A helical protein surface that mixes acidic and basic side chains with a few aliphatic ones poses a chemical problem: a binder must make up for the water it strips from charged groups while also fitting the nonpolar patches between them. The target here is subunit IIA of a PTS lactose/cellobiose transporter from Clostridium innocuum, and the binder is an antibody Fv. All structures and outcomes come from computation, not from experiment.

Target sequence: MDDEIVECSMDMILNAGNARNACFQALEKMKDFSFCEAAELLEQAKQNILKSHQAHTGYMQKSIQQEQNEYCVLFAHAQDTLMTINTEINLTGYMMDIFRHYDERIRQLEAVIEKG

Starting Fv, numbered sequentially along each chain: VH: EVKLHQSGAELVNPGASVKISCKAPGYTYTAYFNEWVKQRPGHGLEWIGEIFTLFGTTNYNEKFKDKATFTADTSSNTAYMQLSSLTSDDSAVYYCAKGLYKYWGQGTTVTVSS VL: DIELTQSPSSMYASLGERVTITCKASQDVKGRFNWFQQKPGKSPKTLIYHTTDRTDGVPSRFSGSGSGQDYSLIISSLEFEDMGIYYCLQERYVPETFGGGTKLELK

Predicted starting complex, target first:
């Protein structure tokens, strides 16, 4: 197993893991209706997943230039990890938009009750 | 960013009435407090009142109870404020705000001549 | 009516300075408290609602705190774009009432 593919795979997993941690922290902030903080954490997640994508792209370009295209279980795991976490980040973005809208509606109704 | 669209500036005679519109384009949720705010130069911000558009219920600042009348058309997502018996003290910029101040209109300048 | 006593009425501050604007309500307003920024010739912009919650797009250097009758807006590190007039609002009781405003100017 080439040291370079192992190092690339570990870089991909590390950056994707950091992205997932930030994404889960964003979800925790959404539970407290802290959408501004959640949005900041989600942006951090997107920046970390971008680093993971850049490592993946860099290795794939080098592999093509050197005509190396060998299967590596660790790299396959790294790709699966990257793609899975990227989906979680995208879904969290949609969830944030949905829950923010409902939070607005709930706050209007709370104001009606308070003023009545 | 969603912005409220208010009707244009008004130059009117004393004793006249004016009706200001406030439209929230492209937003389909119609159950909002629509707030009306007055600003005269050097006087800060003054709350006129509000309408809850789903039920048409209103709360007025006592100072404006005989000056302002609120209505809403939920089918067009538009709120209205009519100001009656205008005097020079009514010359101001009038703002609408919606969603408990989440969205603000651009303001409508009303000028009551001499 | 709930009176909001906003302090200071005006102030000068340097870039990077921590700025605190306060607002005292004449009675408990249950945290239904908002902060607005208004620049010359523009509509007000909501910075903080429900005492502590930032509106989307508002920088993290803005924060709100308080409870009961005492509320504060804090700018942790002043930037040039933060110049303008700041208003507080209580929205718990009818009529809703604004503070007198705070004009923030560059030193």
């Amino acid at each position: 197993m080439d040291d370079e593919i192992v190092e690339c795979s570990m870089d991909m997993i590390l950056n994707a893991g950091n992205a997932r941690n930030a994404c889960f922290q964003a979800l925790e902030k959404m539970k407290d209706f802290s959408f501004c903080e959640a949005a900041e954490l989600l942006e951090q997640a997107k920046q970390n997943i971008l680093k993971s994508h850049q490592a993946h792209t860099g290795y794939m370009q080098k592999s093509i230039q050197q005509e190396q295209n060998e299967y590596c279980v660790l790299f396959a795991h790294a790709q699966d990890t990257l793609m899975t976490i990227n989906t979680e980040i995208n879904l969290t973005g949609y969830m944030m938009d949905i829950f923010r809208h409902y939070d607005e509606r709930i706050r209007q109704l709370e104001a009606v009750i308070e003023k009545g | 960013e969603v912005k409220l669209h208010q009707s244009g500036a008004e130059l009117v005679n004393p004793g006249a009435s004016v009706k200001i519109s406030c439209k929230a384009p492209g937003y389909t949720y119609t159950a909002y407090f629509n707030e009306w705010v007055k600003q005269r130069p050097g006087h800060g911000l003054e709350w006129i009142g509000e309408i809850f558009t789903l039920f048409g219920t209103t709360n007025y600042n006592e100072k404006f109870k005989d000056k302002a009348t609120f209505t809403a058309d939920t089918s067009s997502n538009t709120a209205y404020m009519q100001l009656s018996s205008l005097t020079s003290d009514d010359s101001a910029v009038y703002y609408c705000a919606k969603g408990l101040y989440k969205y603000w209109g651009q303001g409508t300048t009303v000028t009551v001549s001499s | 009516d709930i009176e909001l006593t906003q302090s200071p009425s005006s102030m000068y501050a340097s870039l990077g300075e921590r700025v605190t604007i306060t607002c005292k309500a004449s009675q408990d307003v249950k945290g239904r408290f908002n902060w607005f920024q208004q620049k010359p010739g523009k509509s007000p912009k909501t910075l903080i609602y429900h005492t502590t919650d930032r509106t989307d797009g508002v920088p993290s250097r803005f924060s709100g705190s308080g409870s009961g009758q005492d509320y504060s807006l804090i700018i942790s590190s002043l930037e040039f774009e933060d110049m303008g007039i700041y208003y507080c609002l209580q929205e718990r009781y009818v009529p809703e009432t604004f503070g007198g405003g705070t004009k923030l100017e560059l030193k």

Each variant is built on, and compared with, the best design so far, called the template.

The first variant combines heavy-chain Y103R with light-chain R54E. Y103 hydrogen-bonds to target E104, while R54 packs against target C36 and forms a salt bridge with E40. When both mutations enter the template, predicted binding is greatly weakened. No reliable pose emerges. A glutamate facing E40 would be repelled, but either mutation could be responsible.

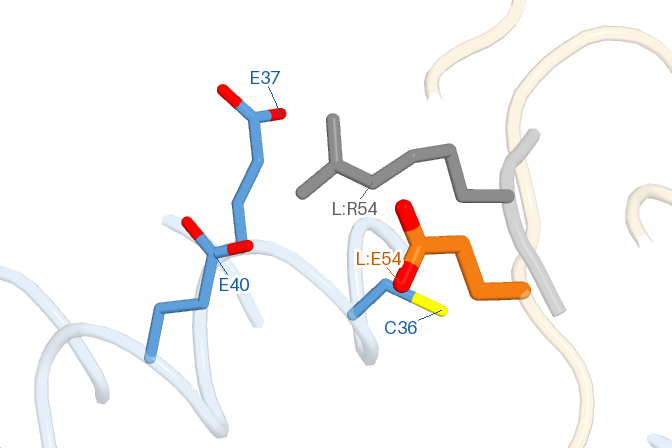
Light-chain R54E beside target C36, E37 and E40, with the old side chain gray, the new one orange and target residues blue. Each close-up shows one of several predicted models, with close polar atoms joined by dashes; the description keeps to bonds found in a majority of the models.

Light-chain R32N replaces an arginine that lies against target E114 and pairs with its charge. This variant is predicted to bind far less strongly. Its placement is uncertain, plausibly because a short, neutral asparagine supplies neither the reach nor the charge.

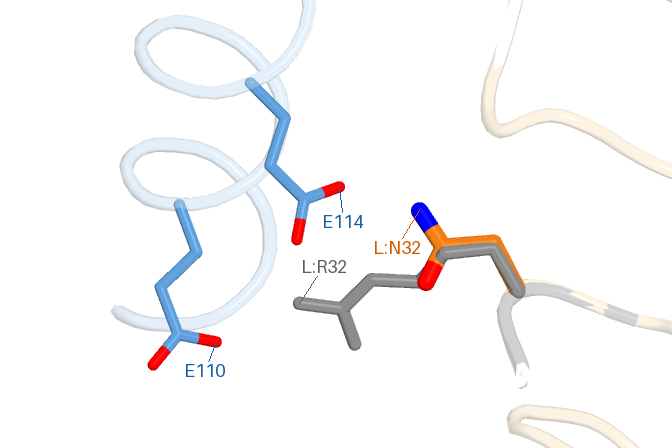
Light-chain R32N, overlaid on the template pose, near target E110 and E114.

Light-chain E96D shortens an acid that forms a salt bridge with target K115. The substitution enhances predicted affinity and is carried forward. The bridge survives, and heavy-chain F52 and F55 gain packing on target L109 and V112, respectively, although some contacts elsewhere lapse. The shorter acid may let the surfaces settle together differently.

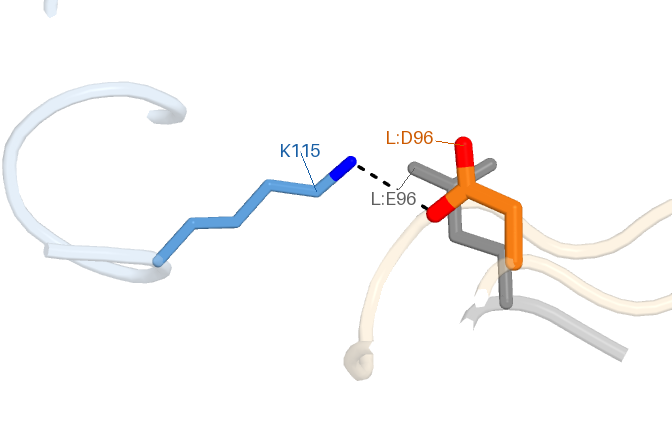
Light-chain E96D beside target K115.

Heavy-chain Y29E/L100S alters a tyrosine that packs on and hydrogen-bonds to target R105, and a leucine that rests on target Q108 and A111. For this binder, the pair is predicted to hinder binding severely. No dependable pose remains. Both mutations trade nonpolar bulk for polarity, and their effects cannot be separated.

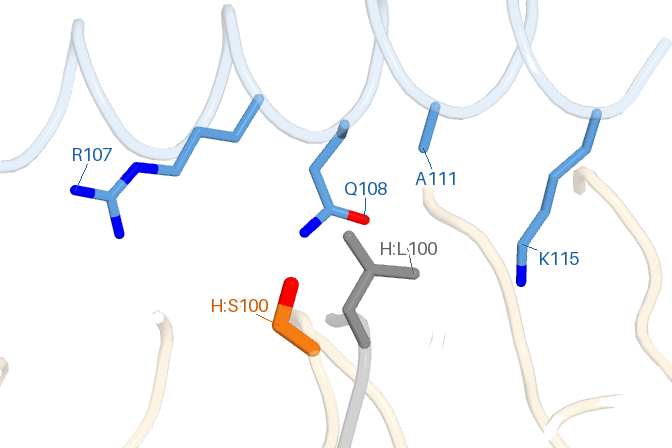
Heavy-chain L100S, overlaid on the template pose, near target R107, Q108, A111 and K115.

Heavy-chain Y29F/L100A changes the same two residues, keeping the ring that meets target R105 and trimming the side chain over Q108 and A111. When you put these into the binder, computed affinity falls sharply, again without a credible pose. Both double variants shrink L100, which suggests its bulk matters, but both also remove the hydroxyl of Y29.

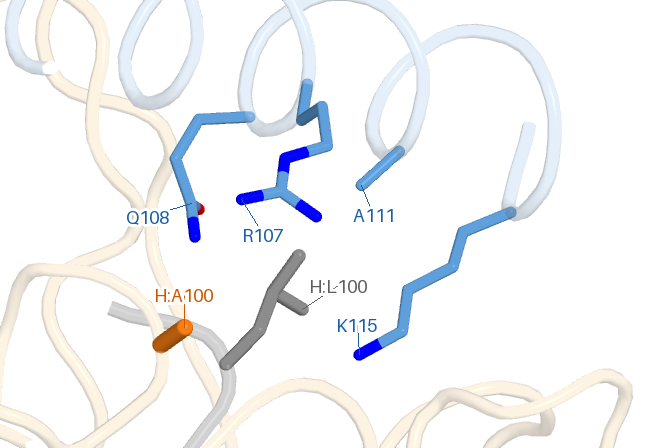
Heavy-chain L100A near target R107, Q108, A111 and K115.

Heavy-chain T57V comes with light-chain D53Q. T57 has no consistent target contact, whereas D53 forms a salt bridge with target R107. Against the target, the pair makes for a better predicted binder and joins the template. V57 packs on target V112, while Q53 only grazes R107 and the stretch from D32 to F35. Heavy-chain T30 takes over from Y29 at target R105 and hydrogen-bonds to E104 and Q108. Replacing a hydroxyl with a methyl should suit V112, though neither mutation is tested alone.

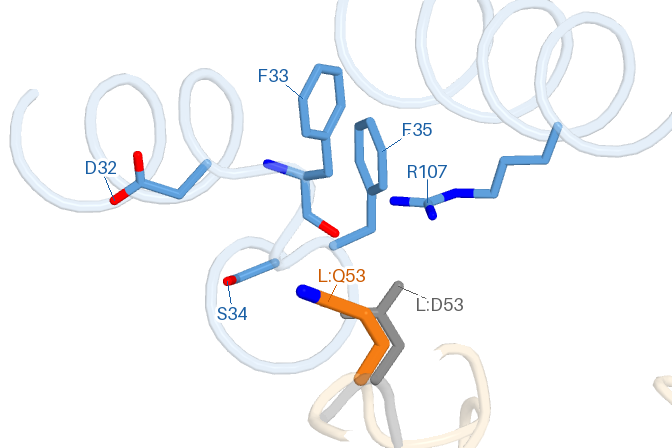
Light-chain D53Q, with the earlier binder overlaid on the new pose, near target D32 to F35 and R107.

Heavy-chain Y103N changes a tyrosine that now only brushes target E104. With this mutation in the template, modelled binding is much weakened. N103 makes no lasting contact, the pose shifts, and heavy-chain T30 loses its hold on target E104, R105 and Q108. The tyrosine's own faint contact cannot explain this; its ring may support the neighboring loop.

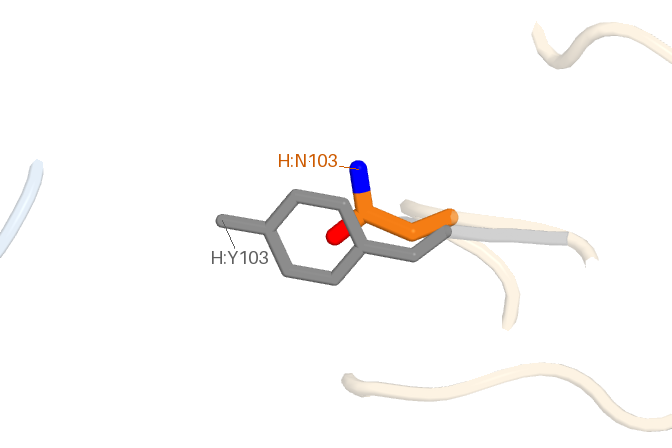
Heavy-chain Y103N, with the earlier binder overlaid on the new pose and no target residue close enough to draw.

Heavy-chain F33Y adds a hydroxyl to a ring that packs on target Q108, A111 and V112, at a position with a backbone hydrogen bond to Q108. The variant is predicted to bind less strongly. The backbone bond persists, but packing on Q108 and the heavy-chain T30 contacts disappear, despite gains elsewhere. This largely nonpolar patch may accommodate a hydroxyl poorly.

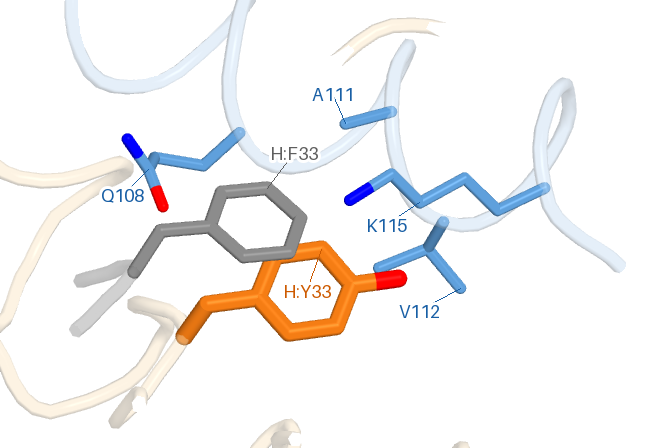
Heavy-chain F33Y among target Q108, A111, V112 and K115.

Light-chain R54Q neutralizes the arginine that touches target C36 and pairs with E40. The substitution reduces predicted affinity. Glutamine still packs on C36 but cannot form the salt bridge, the likely source of the loss.

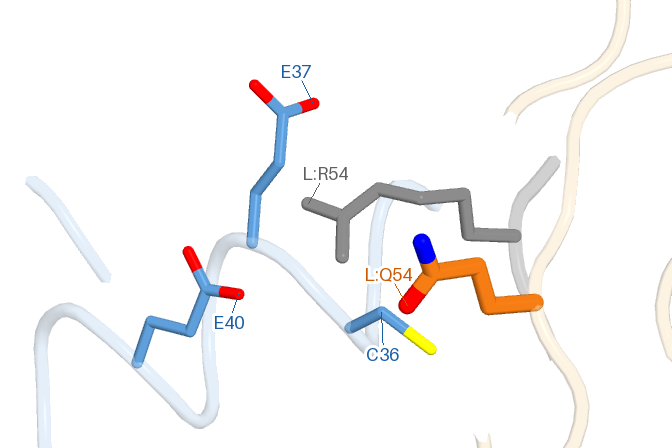
Light-chain R54Q beside target C36, E37 and E40.

Heavy-chain Y29S is paired with light-chain D96M. Y29 now barely reaches target H101, while D96 forms the salt bridge with target K115. For this binder, the combination is expected to hinder binding greatly. No convincing pose is found. Removing a charge partner of K115 is the likelier cause, though the lost tyrosine may contribute.

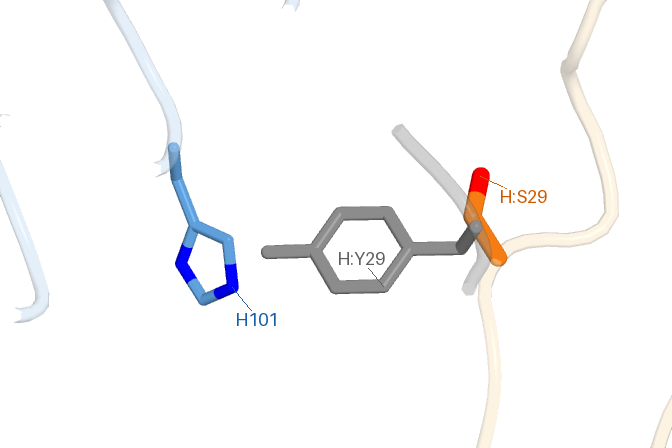
Heavy-chain Y29S, overlaid on the template pose, near target H101.

Light-chain D56L replaces an aspartate that forms a salt bridge with target R100. When you put it into the binder, computed affinity rises, and the mutation is kept. Leucine packs on target C36 and R100, and light-chain R32 gains a salt bridge with target E110, although heavy-chain K102 now sits near the like charge of R100. Exposed salt bridges often yield little net energy, so covering cysteine and the aliphatic stem of arginine may be worth more.

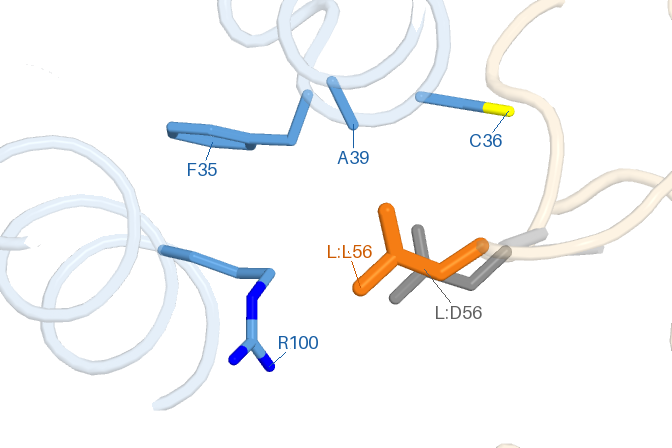
Light-chain D56L among target F35, C36, A39 and R100.

Light-chain R54A truncates the arginine that meets target C36 and E40. Against the target, this makes for a worse predicted binder. Alanine retains the C36 contact but loses the bridge, and light-chain R32 and R92 give up polar contacts with target E110 and E114, respectively. As with glutamine, packing alone apparently cannot replace the positive charge.

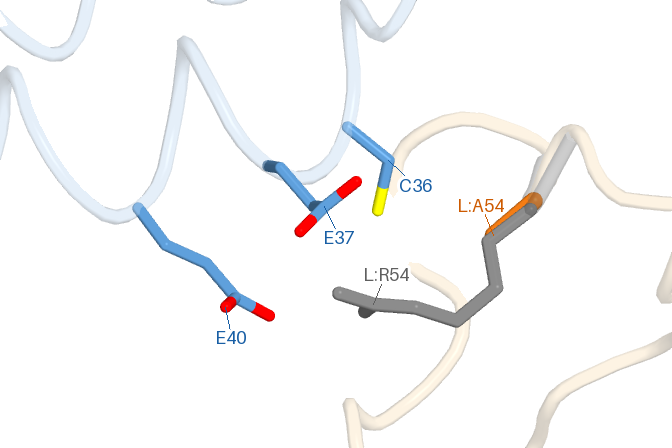
Light-chain R54A beside target C36, E37 and E40.

Heavy-chain Y101F accompanies light-chain H50Y. Y101 has no consistent target contact, and H50 only skims target R107. When both are introduced, predicted binding is essentially unchanged, and the template stays. Neither new ring engages the target steadily, so there is probably little to gain or lose.

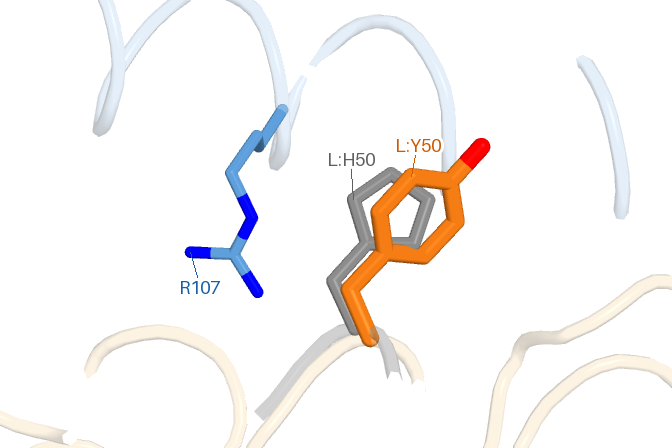
Light-chain H50Y, from the double variant, near target R107.

Light-chain H50Y alone changes just the histidine at the edge of target R107. This variant is expected to bind about as strongly as the template and is not adopted. Tyrosine again finds no steady contact, suggesting that the paired mutations were not masking each other.

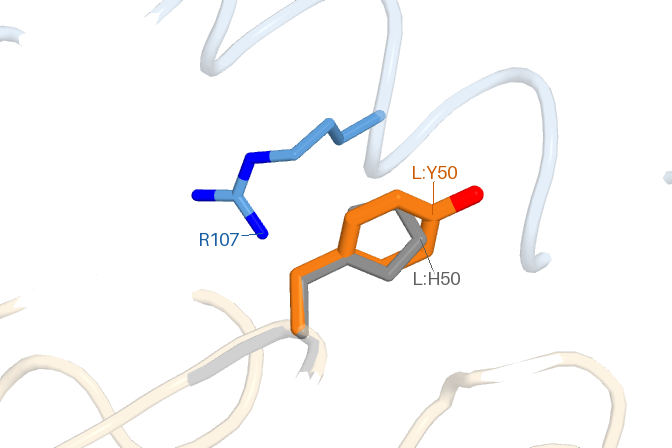
Light-chain H50Y, as a single mutation, near target R107.

Heavy-chain N59Y enlarges a residue in marginal contact with target K115. The substitution is neutral for predicted affinity and is set aside. The ring packs on K115, but added contact with a flexible lysine may be worth little.

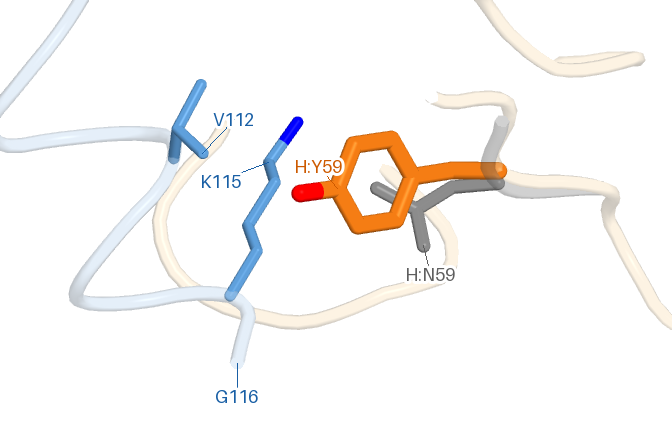
Heavy-chain N59Y near target V112, K115 and G116.

Heavy-chain F52Y modifies a ring lying on target Q108, L109 and V112. For this binder, it is predicted to be binding-neutral and is not retained. Tyrosine keeps L109 and V112, while its Q108 contact and the packing of heavy-chain F55 on L109 lapse. The preserved ring presumably does most of the work.

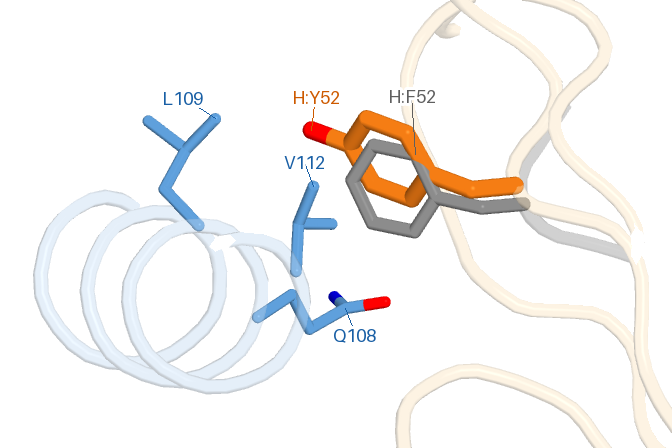
Heavy-chain F52Y beside target Q108, L109 and V112.

The best design carries heavy-chain T57V and light-chain D53Q/D56L/E96D. It is predicted to bind far better than the starting Fv, with moderate confidence in the modelled interface.

Final sequence: VH: EVKLHQSGAELVNPGASVKISCKAPGYTYTAYFNEWVKQRPGHGLEWIGEIFTLFGVTNYNEKFKDKATFTADTSSNTAYMQLSSLTSDDSAVYYCAKGLYKYWGQGTTVTVSS VL: DIELTQSPSSMYASLGERVTITCKASQDVKGRFNWFQQKPGKSPKTLIYHTTQRTLGVPSRFSGSGSGQDYSLIISSLEFEDMGIYYCLQERYVPDTFGGGTKLELK

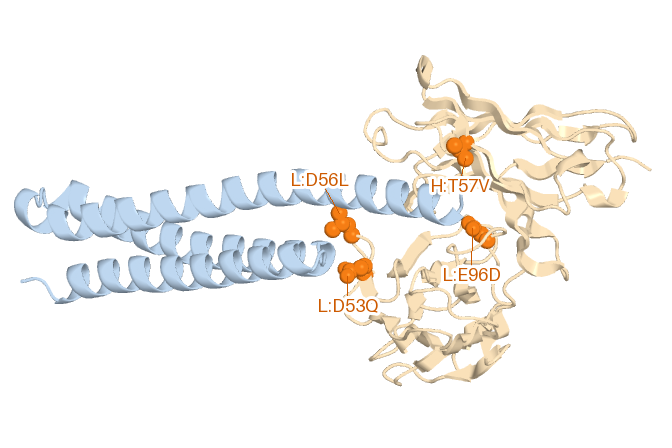
The final complex, with the target pale blue, the binder pale orange and side chains that differ from the start as orange spheres.

The predictions favor nonpolar side chains over target Q108, L109, A111 and V112, supplied by heavy-chain F33, F52, F55, V57 and L100, with heavy-chain T30 and Y32 hydrogen-bonding alongside. A hydroxyl is tolerated on the ring at heavy-chain 52 but disfavored at 33. Around this patch, they favor arginine at light-chain 32 for target E110 and E114, arginine at light-chain 54 for target E40, and aspartate over glutamate at light-chain 96 for target K115. Beside target C36 and R100, leucine at light-chain 56 is preferred to an acid, so not every salt bridge needs keeping. The models argue against neutralizing either arginine or putting asparagine in place of heavy-chain Y103 and, less certainly because those mutations came in pairs, against shrinking heavy-chain L100 or removing the acid at light-chain 96.